# Editing a nanobody against a cyanobacterial caspase-domain protein

The target is a peptidase C14 caspase domain-containing protein from Cyanophyceae.

Target sequence: MPKPAPKKVALLIGVSEYKEGLPPLPAAPNDVEAMRRVLQDPNLGGFDVVERLLNPDPIAMQDAIEKLFAECQKDDLALLFFSGHGITDDNGRLFLTTRLTNEKRFKATSVPASFVHDVMNESDCQRQVVILDCCYSGAFKEGWQARSASTIAILNDS

Starting nanobody, numbered sequentially along the chain: QVQLQESGGGLVQAGGSLRLSCAASGRTSSNIAAGWFRQAPGKEREFVTAIIVFIGFENYADSVKGRFTISRDNAKNTAYLQMNSLKPEDTAVYYCAGLFAFFHGPDVPYFYWGQGTQVTVSS

All structures and binding effects here are computed, not measured.

## Round 1

Q: Would changing the binder's phenylalanine 54 to tyrosine and proline 109 to valine be a step backward?

A: Yes, predicted binding worsens sharply. Originally, Phe54 in CDR2 rests against target Leu155, and Pro109 in CDR3 against the target's helical Ala34. The variant cannot be placed reliably, leaving the cause open.

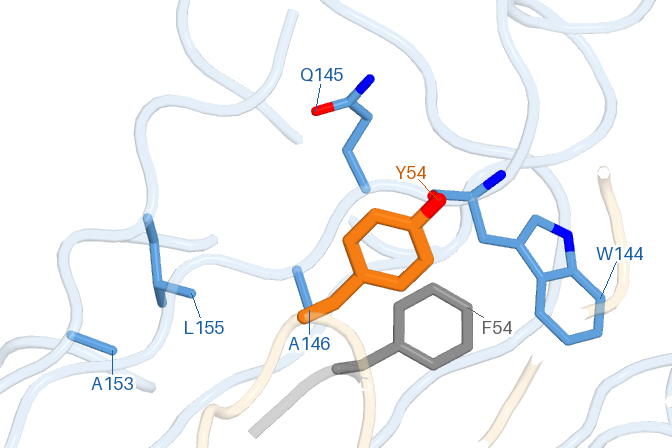
Phenylalanine 54 to tyrosine near target Ala153 and Leu155, with the old side chain gray, the new orange and the target blue. The close-ups each come from a single predicted structure, whose polar contacts are dashed; a bond that most other predictions lack is treated as absent in the text.

## Round 2

Q: Are isoleucine 32 to methionine, isoleucine 52 to threonine and isoleucine 55 to phenylalanine likely to harm binding?

A: Yes, likely very harmful. These CDR1 and CDR2 isoleucines cover target Ala34, Val38, Leu44 and Ile131. No dependable complex emerges, perhaps because this nonpolar surface tolerates the combined changes in shape and polarity poorly.

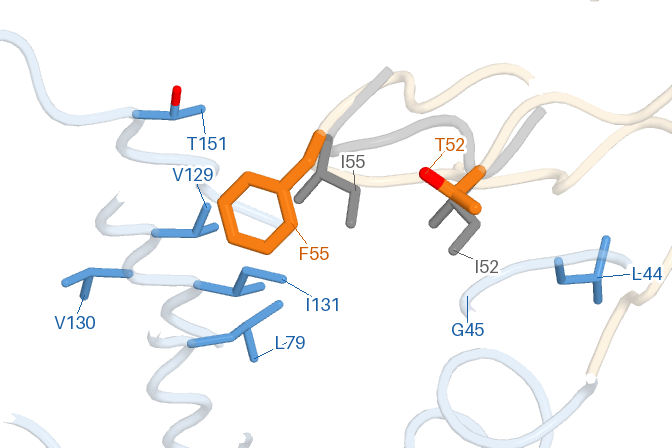
Isoleucine 55 to phenylalanine and isoleucine 52 to threonine, overlaid on the earlier pose near target Leu44 and Ile131.

## Round 3

Q: Do phenylalanine 54 to asparagine and phenylalanine 57 to alanine improve predicted recognition?

A: No, predicted recognition worsens greatly. CDR2 loses the rings that meet target Leu155 and graze target Lys8. That lost nonpolar surface may explain why no convincing pose appears.

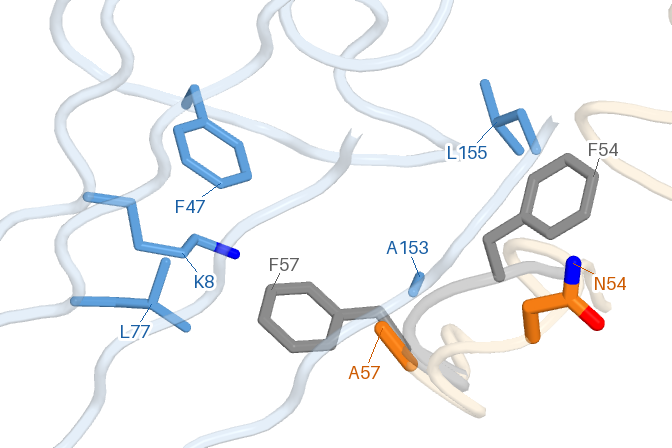
Phenylalanine 54 to asparagine and phenylalanine 57 to alanine, overlaid on the earlier pose near target Lys8 and Leu155.

## Round 4

Q: Would isoleucine 32 to serine, phenylalanine 54 to arginine and proline 109 to arginine set the binder back?

A: Yes, modelled binding falls steeply. Polar or charged groups replace side chains facing target Ala34, Val38 and Leu155. Burying them is probably costly, though the pose is too uncertain to tell.

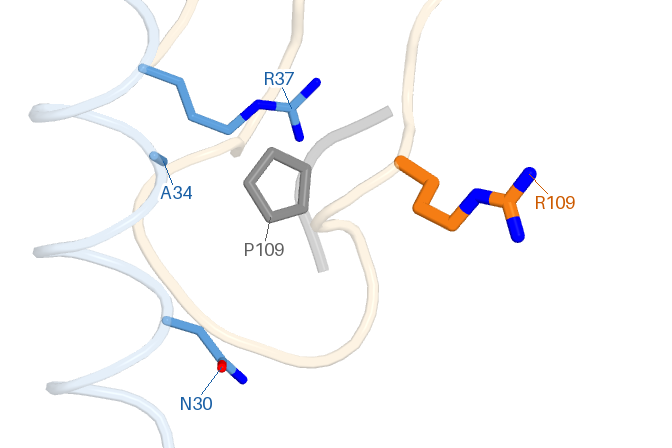
Proline 109 to arginine, overlaid on the earlier pose near target Asn30, Ala34 and Arg37.

## Round 5

Q: Are alanine 101 to leucine and valine 108 to proline likely to hurt binding?

A: No, likely beneficial, and this becomes the working design. In CDR3, Ala101 only brushes target Ala34, while leucine also reaches lightly toward target Asp31, Asp133 and Leu155. Pro108 grazes target Asn30 as valine did, but may stiffen the loop. The pose also shifts, so credit is hard to assign.

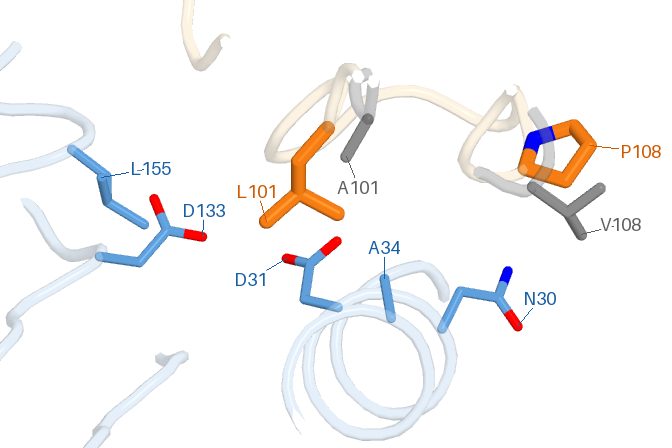
Alanine 101 to leucine and valine 108 to proline near target Asn30, Asp31 and Leu155.

## Round 6

Q: Do alanine 50 to lysine, phenylalanine 54 to tryptophan and phenylalanine 57 to tyrosine confer better predicted recognition?

A: No, it deteriorates badly. In the working design, Ala50 meets target Leu44, Phe54 meets target Ile131, Ala153 and Leu155, and Phe57 meets target Lys8 and Leu77. Enlarging all three may crowd CDR2, and no trustworthy pose results.

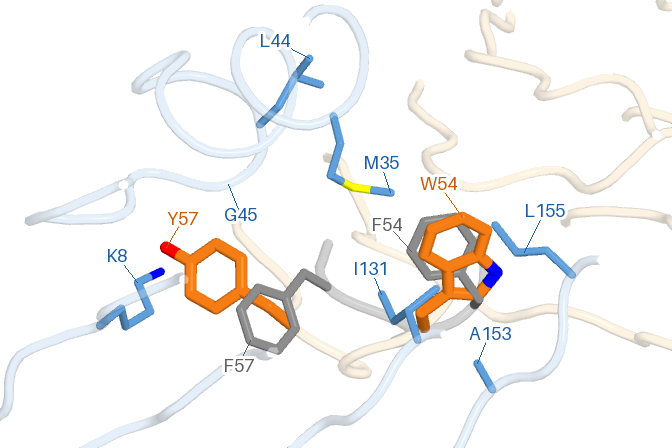
Phenylalanine 54 to tryptophan and phenylalanine 57 to tyrosine near target Lys8, Ile131 and Leu155.

## Round 7

Q: Would alanine 33 to valine and tyrosine 110 to glutamate be a step backward?

A: No, a predicted step forward, and both edits enter the working design. Val33 in CDR1 settles against target Val38, which alanine only skims. Position 110 in CDR3 makes no lasting contact either way, so valine's fuller packing is the likelier, though unproven, cause.

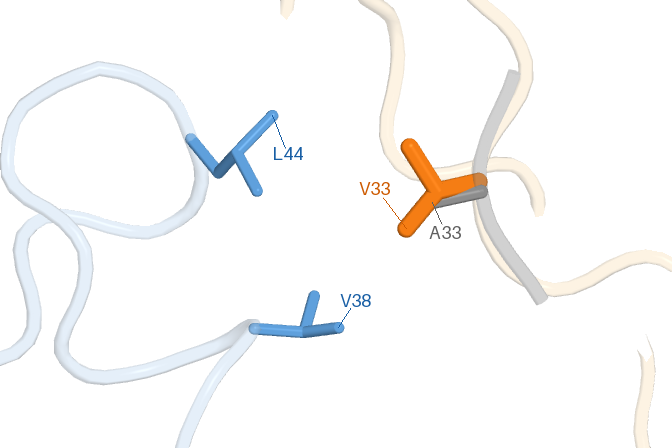
Alanine 33 to valine beside target Val38 and Leu44.

## Round 8

Q: Are phenylalanine 57 to glutamine, histidine 104 to proline and phenylalanine 111 to tyrosine likely to harm binding?

A: No, likely neutral, so the working design stands. Gln57 trades ring contacts with target Lys8 and Leu77 for hydrogen bonds to target Lys8 and the Leu44 and Gly45 backbone, plausibly an even exchange. The two CDR3 edits add only glancing contacts.

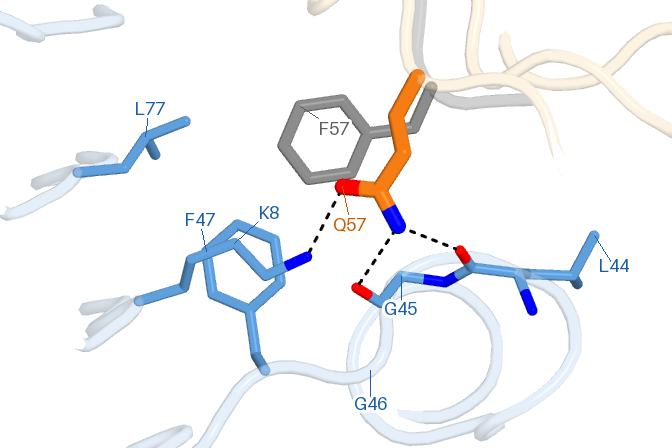
Phenylalanine 57 to glutamine near target Lys8, Leu44 and Gly45.

## Round 9

Q: Do phenylalanine 54 to lysine and phenylalanine 103 to leucine improve predicted recognition?

A: No, it is far worse. Lys54 hydrogen-bonds to the backbone of target Ile154 but abandons target Met35, Leu39 and Ile131, a nonpolar patch ill suited to a charge. Leu103 in CDR3 keeps target Asp133 but loses Leu155 and Asn156.

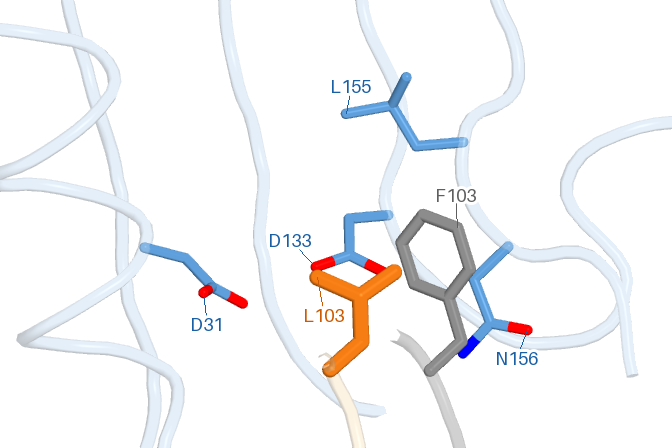
Phenylalanine 103 to leucine near target Asp133, Leu155 and Asn156.

## Round 10

Q: Would isoleucine 52 to leucine, phenylalanine 103 to leucine and proline 109 to glycine set the binder back?

A: No, the prediction is more like standing still, and nothing is kept. Leu52 holds target Leu44 but releases Val38, Gly109 loosens contact with the target helix, and Leu103 picks up target Leu25 and Ala28. Since Leu103 is tolerated here, Lys54 is the likelier culprit in round 9.

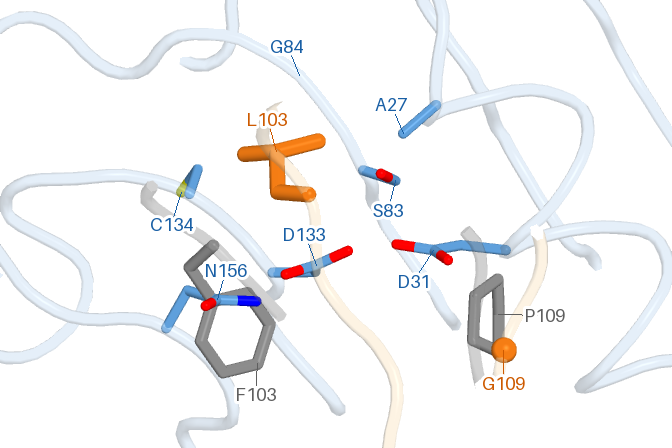
Phenylalanine 103 to leucine and proline 109 to glycine near target Asp31 and Asp133, with the old binder overlaid on the new pose.

## Round 11

Q: Are phenylalanine 54 to tyrosine and proline 109 to alanine likely to be harmful to binding?

A: Yes, likely harmful. Tyr54 moves from target Met35, Leu39 and Ile131 to Ala153 and Leu155, perhaps because its hydroxyl fits that greasy patch poorly. Ala109 only skims target Asn30 and Ala34, where proline sits snugly.

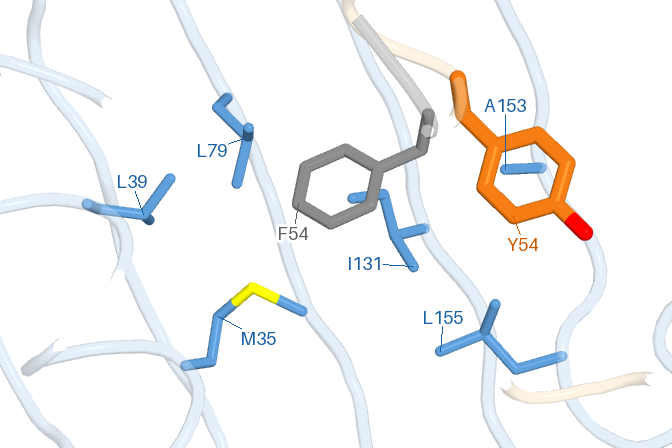
Phenylalanine 54 to tyrosine among target Met35, Leu39, Ile131 and Leu155.

## Round 12

Q: Do isoleucine 52 to valine, phenylalanine 102 to serine and phenylalanine 103 to leucine improve predicted recognition?

A: Yes, it improves, and all three join the working design. Val52 retains target Val38 and Leu44. Phe102 has no stable partner, whereas Ser102 and Leu103 both hydrogen-bond through their backbones to target Asp31. The smaller side chains may let CDR3 approach this acidic residue.

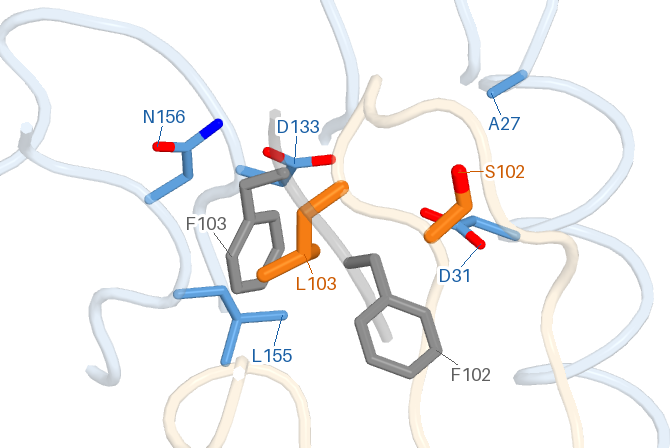
Phenylalanine 103 to leucine and phenylalanine 102 to serine near target Asp31 and Asp133.

## Round 13

Q: Would phenylalanine 57 to glutamine and glutamate 58 to isoleucine be a step backward?

A: No, predicted binding holds level, and the working design stays. Gln57 again swaps ring packing for a hydrogen bond to target Lys8. Neighbouring position 58 engages the target in neither form.

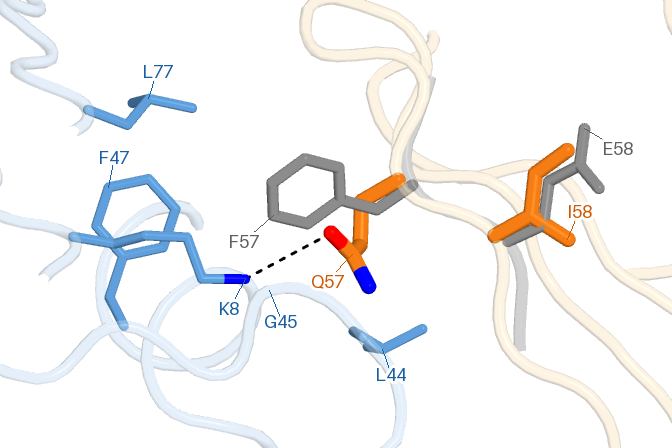
Phenylalanine 57 to glutamine and glutamate 58 to isoleucine near target Lys8, Gly45 and Leu77.

## Round 14

Q: Are leucine 99 to isoleucine and serine 102 to glycine likely to hurt binding?

A: No, likely neutral, and neither is adopted. In CDR3, Ile99 presses closer to target Val38 as binder Val52 loses it. Gly102 preserves the backbone bond to target Asp31, suggesting that serine's hydroxyl is dispensable.

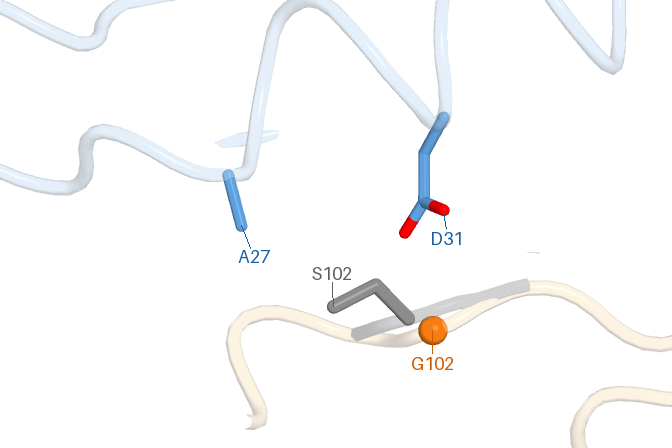
Serine 102 to glycine beside target Ala27 and Asp31.

## Round 15

Q: Do phenylalanine 54 to leucine and isoleucine 55 to arginine confer better predicted recognition?

A: No, it drops drastically, with no credible pose. Phe54 had covered target Ile131, Ala153 and Leu155, and Ile55 target Phe47 and Val129. A smaller side chain beside a new charge probably suits this nonpolar surface poorly.

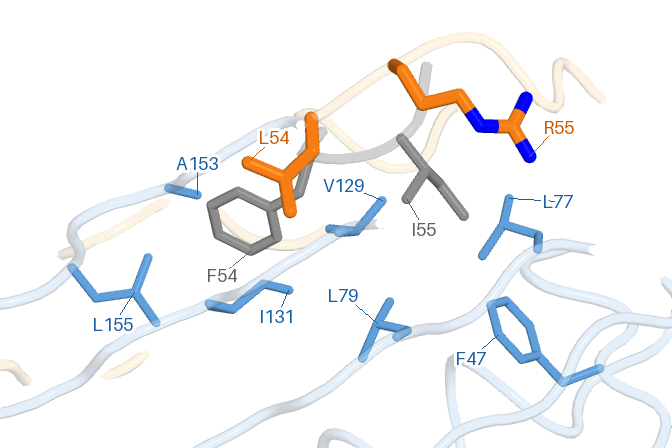
Isoleucine 55 to arginine and phenylalanine 54 to leucine, overlaid on the earlier pose near target Phe47, Val129 and Ile131.

## What the predictions favor

The best design comes from round 12 and includes the edits of rounds 5 and 7. Its interface is modelled confidently, with far better predicted binding than the start.

Final sequence: QVQLQESGGGLVQAGGSLRLSCAASGRTSSNIVAGWFRQAPGKEREFVTAIVVFIGFENYADSVKGRFTISRDNAKNTAYLQMNSLKPEDTAVYYCAGLFLSLHGPDPPEFYWGQGTQVTVSS

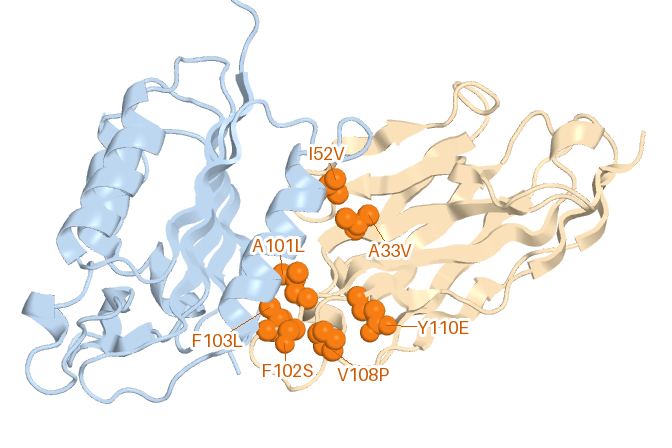
The final complex, with the target pale blue, the binder pale orange and changed side chains as orange spheres.

The predictions favor aliphatic binder residues at 32, 33 and 52 against target Met35, Val38 and Leu44, with Phe54 and Ile55 covering the nonpolar surface around target Ile131 and Val129. Position 57 accepts phenylalanine or glutamine, and binder Asn59 hydrogen-bonds to target Asn43.

In CDR3, they favor leucines at 101 and 103 flanking a small residue, with the backbone bonding to target Asp31. Binder His104 bonds to target Ser83 and Asp133, and Pro109 rests on the target helix.

Avoid charges or crowding on CDR2's nonpolar face. Above all, the predictions favor keeping Phe54: every variant replacing it fares worse, although each also carries other edits.